Swaps in a nanobody against a Pediococcus acidilactici DUF1700 domain-containing protein

The target was the DUF1700 domain-containing protein from Pediococcus acidilactici: MHEYIDELKSHLTELTAEEQLDVINFYTEYLADAGIETYAAAVDKLGTPVQLARKVLADYSIKASQTMDDTCAQT

The starting nanobody, numbered sequentially along the chain, was: QVQLVESGGGLVQPGGRLRLSCAASGFTFFLSTMQWYRQSPGTERELVAAINVAVDETDYGDSVKGRFTISRDNAKTTVYLEMNSLKPEDTATYYCSAKAQRAEYWGRGTQVTVSS

Predicted starting complex, target first:
């Protein structure tokens, strides 16, 4: 289980430490609540750590673009 | 600070439809579970629908399956509840709720009344 989460974390280095913690905490809780205890079950549910990391980074990129559209144009 | 602002409630005739919106701010929306609850006077709050935004998983209360649809828009940080084939027993205050960052947050509610 924590092998999955550790691998996921290794792909989130572009995020701030706070953002990484938010992601790691959320998915750790999700897997625990779903009763998913194996790497293979986690992959079946969420995709590989790389695939999940790509989704997470894309979501953060959309959020950053949304909040910075006008600000980026001014700087 | 977390804000959840519901809108789209109102009076509608049986068989009608409404779409509720919940605009969310102050937390990381795509790392959350968004929920709609409803409550009539003298009853406990009832889960209507939930969406785990991160994994795009939905769940519905038995009384609304096939009639209500929960969805979201990550760019607008908004969750929606499409309510179709409305019945008088759907009359309630509908609350938006968010579970995020190890906390649970609630909106003020929007009234939905189904009456002829």

All structures and binding outcomes here came from computed models of the complex, and none was measured.

The first mutant, Ala54→Pro in CDR2, likely made the binder neither tighter nor looser than the start. Alanine had rested against target Phe26 and Tyr27, with a backbone hydrogen bond to target Lys55. Proline kept only Tyr27, while the contact with target Tyr30 passed from binder Val55 to Asn52. The starting sequence remained the working design.

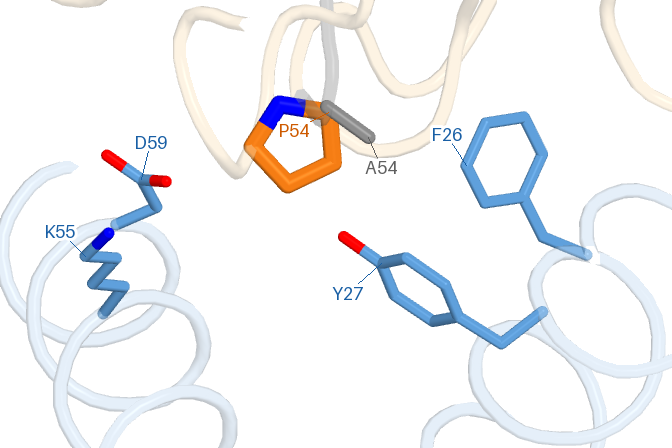
Ala54→Pro near target Phe26, Tyr27, Lys55 and Asp59, with the old side chain gray, the new one orange and target residues blue. Each close-up shows one of several predicted models, with close polar atoms joined by dashes; the discussion ignores those that don't recur across predictions.

Thr28→Ser + Ser32→Phe + Asn52→Trp was predicted to make the nanobody bind worse. All three original residues only grazed the target, the latter two near its Phe26. Two new aromatic rings may have crowded that area, but the mutant could not be placed reliably, so there were no new contacts to check. It was dropped.

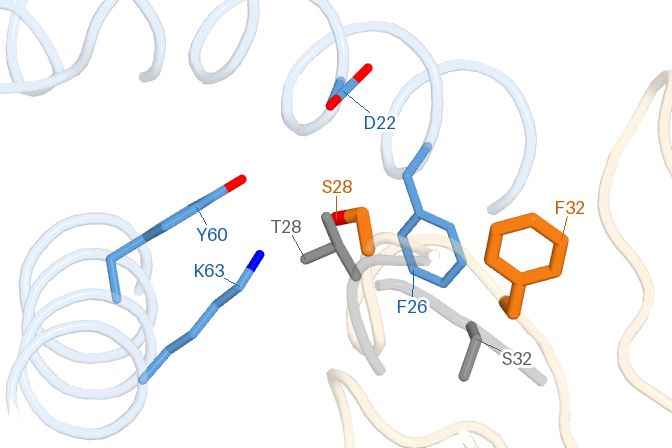
Thr28→Ser + Ser32→Phe laid onto the earlier pose, beside target Asp22, Phe26, Tyr60 and Lys63.

Ser32→Phe + Ala54→Asp + Val55→Leu seemed unfavorable to binding in the models. Binder Ala54 and Val55 had covered target Phe26, Tyr27, Tyr30 and Leu46, a greasy surface where burying a carboxylate could be costly. Phe32 was another suspect, being shared with the previous mutant. With no trustworthy pose, the cause stayed open, and the working design was unchanged.

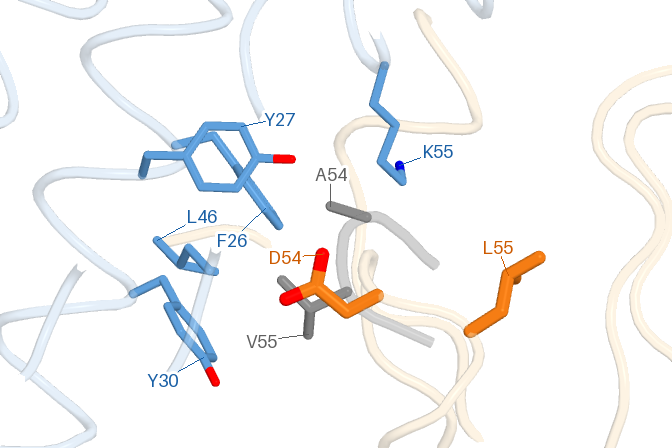
Ala54→Asp + Val55→Leu laid onto the earlier pose, beside target Phe26, Tyr27, Tyr30 and Leu46.

Val55→Ile + Asp56→Gly + Ala100→His was expected to give a tighter binder. In CDR3, Ala100 had made no lasting contact, whereas histidine lay against target Asp22 and hydrogen-bonded to it. Binder Thr28 and Gln101 also gained hydrogen bonds to that aspartate, and binder Glu57 settled against target Tyr30. Ile55 kept Tyr30 but lost target Leu46, and position 56 had no stable contact either way. Surrounding a carboxylate with donors is a plausible source of the gain, though the swaps came together. All three entered the working design.

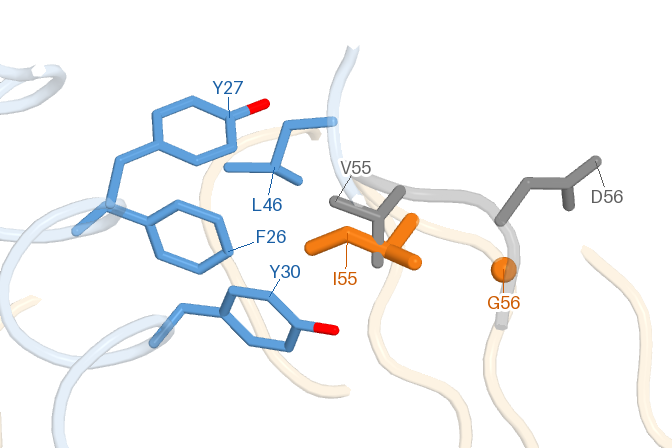
Val55→Ile + Asp56→Gly with target Phe26, Tyr27, Tyr30 and Leu46.

Ala54→Pro, tried on this new background, was computed to make the nanobody bind better. Alanine here touched target Phe26 and made the backbone hydrogen bond to target Lys55. Proline preserved both and added Tyr27. Its compact ring suits aromatic neighbors, and the adjacent Ile55 and Gly56 may have let the loop accommodate it as the starting loop had not. Pro54 was kept.

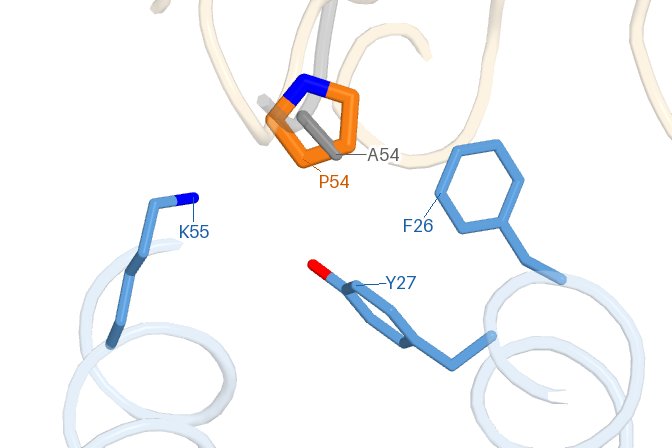
Ala54→Pro with target Phe26, Tyr27 and Lys55.

Phe30→Ile + Arg102→Gly appeared unfavorable to predicted binding. Binder Phe30 had spanned target Asp59, Tyr60 and Lys63, and the shorter isoleucine missed Lys63. Glycine also removed the salt bridge from Arg102 to target Glu29. Either loss could have outweighed a new contact between binder Asn52 and target Phe26. Neither swap was retained.

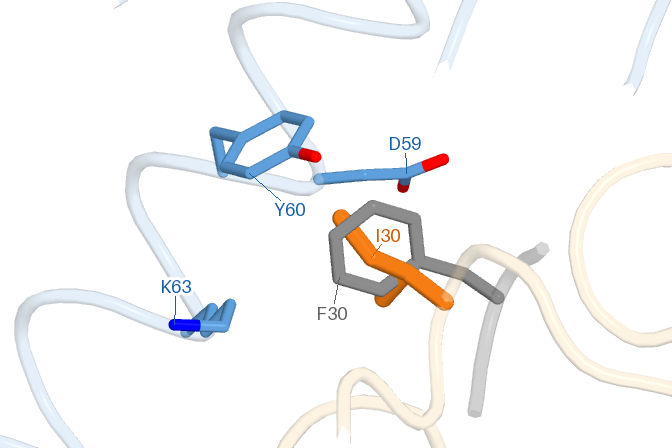
Phe30→Ile with target Asp59, Tyr60 and Lys63.

Lys99→Arg likely made the binder tighter, according to the models. Lysine had found no consistent partner, but arginine formed a salt bridge with target Glu29. Since the charge was unchanged, the longer reach and broader hydrogen-bonding head of arginine probably made the difference. Arg99 joined the working design.

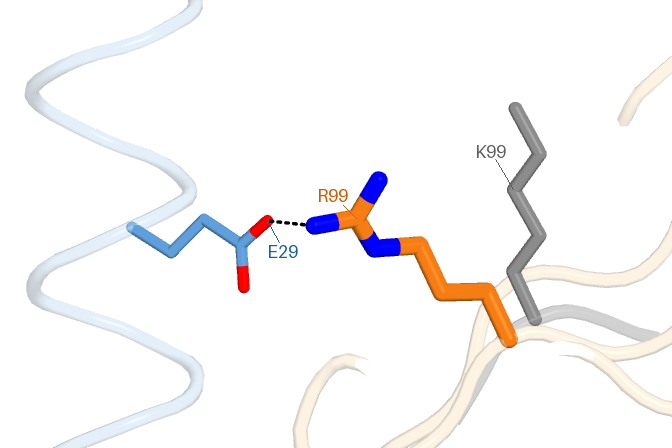
Lys99→Arg with target Glu29.

Phe30→Arg + Ser32→Ala + Thr33→Val was predicted to make the nanobody bind far worse. Arginine lay against target Asp59 and hydrogen-bonded to its backbone, but gave up the ring's contacts with Tyr60 and Lys63, perhaps partly through repulsion from that lysine. Binder positions 32 and 33 also lost their faint touch on target Phe26, so the blame could not be assigned to one swap. The mutant was set aside.

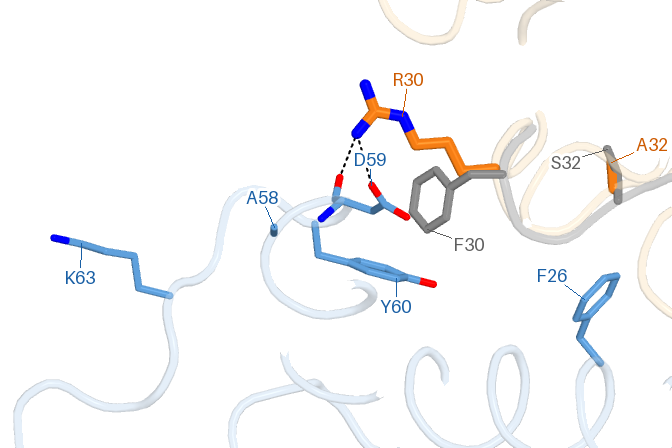
Phe30→Arg + Ser32→Ala with target Phe26, Asp59, Tyr60 and Lys63.

Ile55→Val seemed inconsequential for modelled binding. By now Ile55 reached target Tyr27, Tyr30 and Leu46, while valine touched only Tyr30. The contacts did not explain why that loss cost so little, unless Tyr30 was the one that mattered most. The working design kept isoleucine.

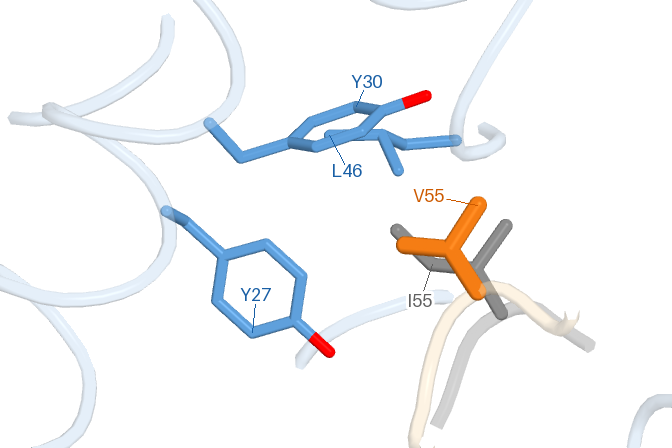
Ile55→Val with target Tyr27, Tyr30 and Leu46.

Phe30→His + Thr33→Ile was expected to make the binder tighter. Histidine covered target Asp59, Tyr60 and Lys63 just as phenylalanine had, with a more polar ring that may suit those charged neighbors. Isoleucine turned threonine's glancing contact with target Phe26 into real packing. Framework Asn74 gained a hydrogen bond to target Asp59, while binder Arg99 lost its salt bridge to Glu29. Either swap could have supplied the benefit, and both were carried forward.

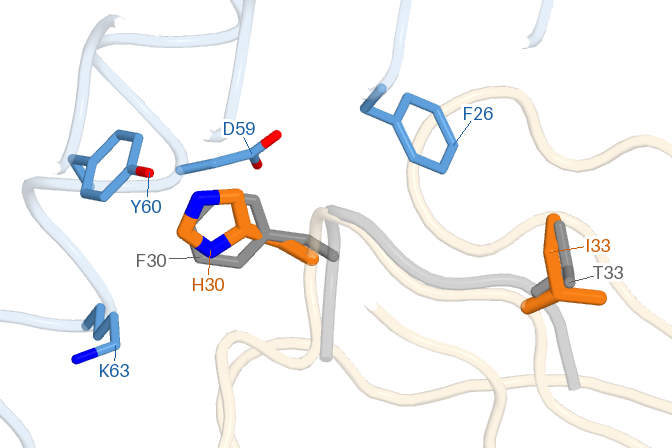
Phe30→His + Thr33→Ile with target Phe26, Asp59, Tyr60 and Lys63.

Pro54→Ile was computed to make the nanobody bind much worse. Proline had sat on target Phe26 with a backbone hydrogen bond to target Lys55, and the mutant yielded no dependable pose. Both residues are nonpolar, so the branched bulk or the loss of backbone restraint might have been responsible. Proline stayed.

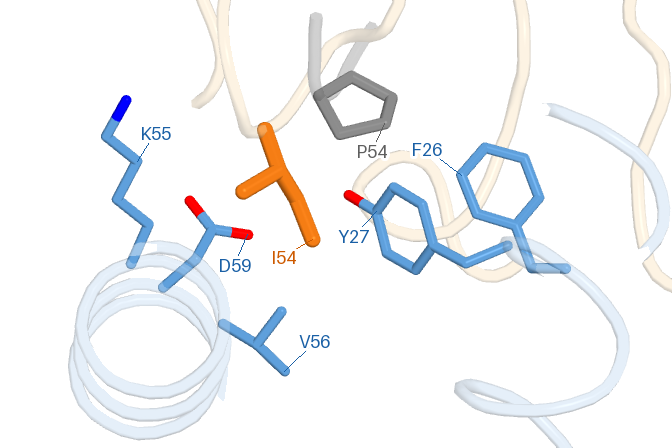
Pro54→Ile with target Phe26, Tyr27, Lys55, Val56 and Asp59.

Asn52→Leu + Glu57→Ile looked strongly unfavorable to binding in the prediction. Leucine pressed against target Phe26 and Tyr30, which asparagine had only brushed. Isoleucine, however, merely touched target Lys45, where glutamate had offered a salt bridge as well as a hydrogen bond and packing with Tyr30. Other contacts shifted too, with binder His30 losing target Lys63 and Pro54 losing its bond to target Lys55. The added nonpolar contact apparently could not repay those losses, and the pair was discarded.

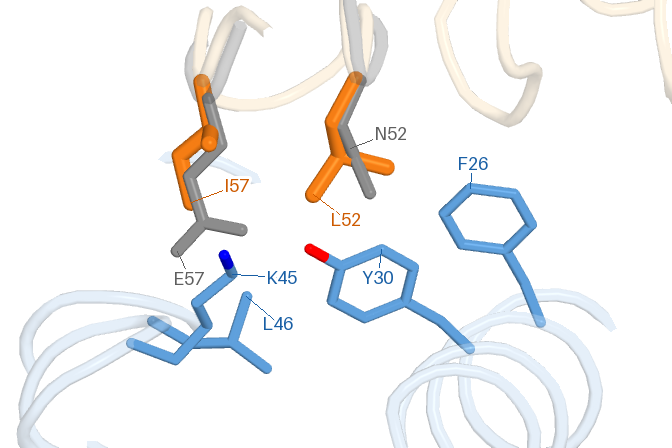
Asn52→Leu + Glu57→Ile with target Phe26, Tyr30, Lys45 and Leu46, the old binder laid onto the new pose.

Glu57→Leu alone was predicted to give a far looser binder. Leucine still leaned on target Tyr30 but could neither hydrogen-bond to it nor pair with target Lys45. As nothing changed elsewhere, this pointed to the carboxylate as the valuable part, and suggested that its removal had also hurt the previous mutant. Glu57 was retained.

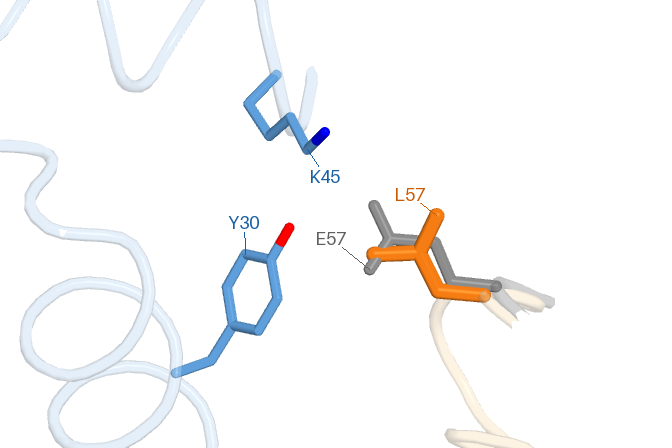
Glu57→Leu with target Tyr30 and Lys45.

Leu31→Tyr made the nanobody bind far worse in the models. Leucine had fitted against target Asp22, Val23 and Phe26. Tyrosine left Asp22, extended to target Tyr27, Val56 and Tyr60, and hydrogen-bonded to Asp59, while binder Arg99 gained a salt bridge to target Asp33. But binder His30 lost Tyr60, Asn74 lost its bond to Asp59, and Gln101 stopped packing against Asp22. The larger ring seemingly won contacts at its neighbors' expense, and it was not adopted.

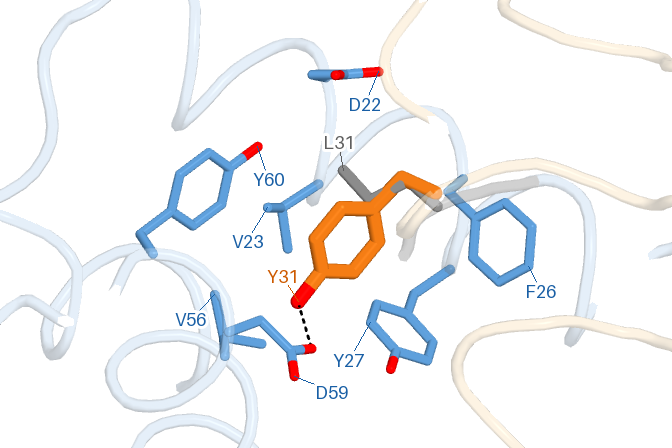
Leu31→Tyr with target Asp22, Val23, Phe26, Tyr27, Asp59 and Tyr60.

Leu31→Trp seemed highly unfavorable to computed binding. Tryptophan kept all of leucine's partners, added target Tyr27, Val56 and Tyr60, and hydrogen-bonded to Tyr60. Binder Gln101 also reached target Asn25, and Ile55 traded target Leu46 for Phe26. Yet binder His30 again lost Tyr60, and Pro54 lost its backbone bond to target Lys55. Both aromatics probably wedged the surrounding loops out of position, so leucine remained.

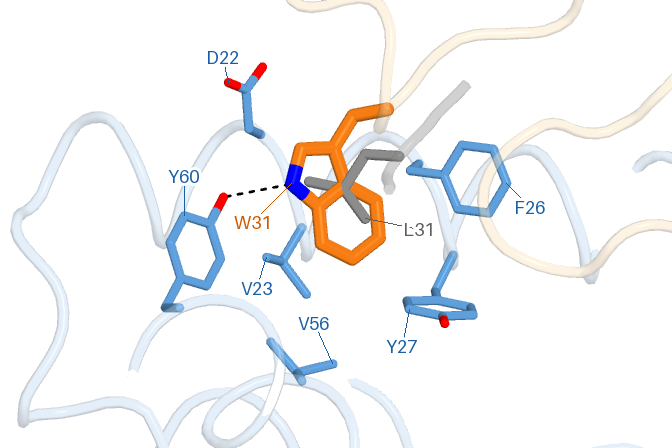
Leu31→Trp with target Asp22, Val23, Phe26, Tyr27, Val56 and Tyr60.

His30→Phe + Ile55→Val + His100→Ala, restoring three starting residues, was expected to make the binder looser. Phenylalanine kept histidine's partners, valine lost target Tyr27 and Leu46, and alanine let go of target Asp22. The bond from binder Asn74 to target Asp59 also disappeared. Since Ile55→Val alone had been about neutral earlier, one or both histidines probably accounted for the difference. The working design stood.

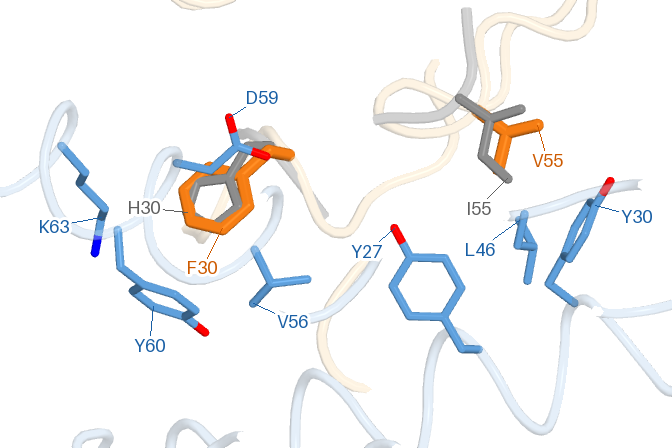
His30→Phe + Ile55→Val with target Tyr27, Tyr30, Leu46, Asp59, Tyr60 and Lys63.

Leu31→Met + Pro54→Gln was predicted to make the nanobody bind much worse. Methionine exchanged target Asp22 for Tyr60. Glutamine gave up proline's contacts with target Phe26 and Lys55, instead hydrogen-bonding to Tyr27 and Asp59 and lying against Tyr27 and Val56. Binder Ile33, Asn52 and Glu57 gained some packing, but Ile55 came away from target Tyr27, Tyr30 and Leu46, suggesting that CDR2 had been unseated. Neither swap was kept.

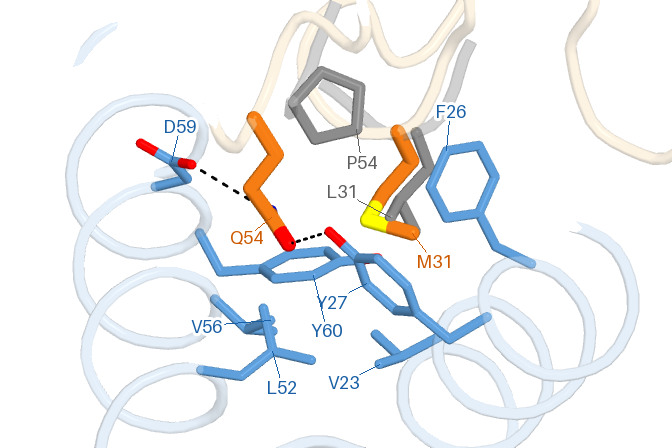
Leu31→Met + Pro54→Gln with target Val23, Phe26, Tyr27, Val56, Asp59 and Tyr60.

The best design overall carried Phe30→His + Thr33→Ile + Ala54→Pro + Val55→Ile + Asp56→Gly + Lys99→Arg + Ala100→His. It was predicted to bind far better than the start, with moderate confidence in the modelled interface.

Its sequence was: QVQLVESGGGLVQPGGRLRLSCAASGFTFHLSIMQWYRQSPGTERELVAAINVPIGETDYGDSVKGRFTISRDNAKTTVYLEMNSLKPEDTATYYCSARHQRAEYWGRGTQVTVSS

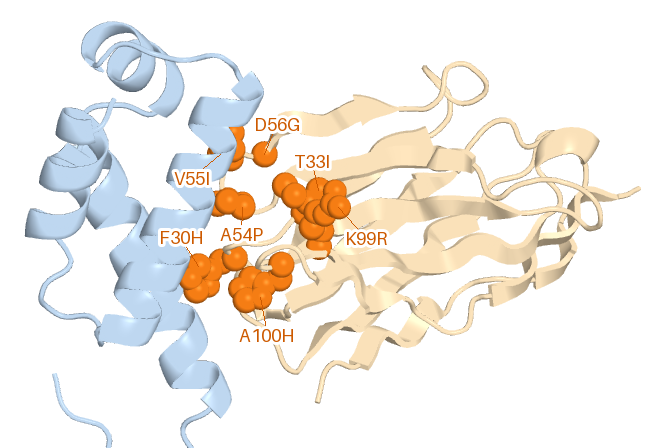
The final complex, with the target pale blue, the binder pale orange and side chains that differ from the start as orange spheres.

The predictions favored modestly sized nonpolar side chains over the target's patch of Val23, Phe26, Tyr27, Tyr30 and Leu46. On the binder, that meant Leu31, Ile33, Pro54 and either isoleucine or valine at 55, with proline helping only after other swaps were in place. They also favored a flat ring at binder position 30, histidine in the best design, across target Asp59, Tyr60 and Lys63.

Around that core, the models preferred matched polar partners. The clearest was binder Glu57, engaging target Lys45 and Tyr30. Binder Thr28, His100 and Gln101 hydrogen-bonded to target Asp22, while framework Asn74 bonded to target Asp59 and, along with Ala75, made backbone bonds to Gln66. Arg99 helped when introduced, although its salt bridge did not persist.

The predictions argued against large aromatics at binder position 31, isoleucine at 54 and a nonpolar residue at 57. Phe32, aspartate or glutamine at 54, and isoleucine or arginine at 30 also fared poorly, but were tested only alongside other swaps. Extra contacts from one side chain were no guarantee of better predicted binding, especially when its neighbors lost theirs.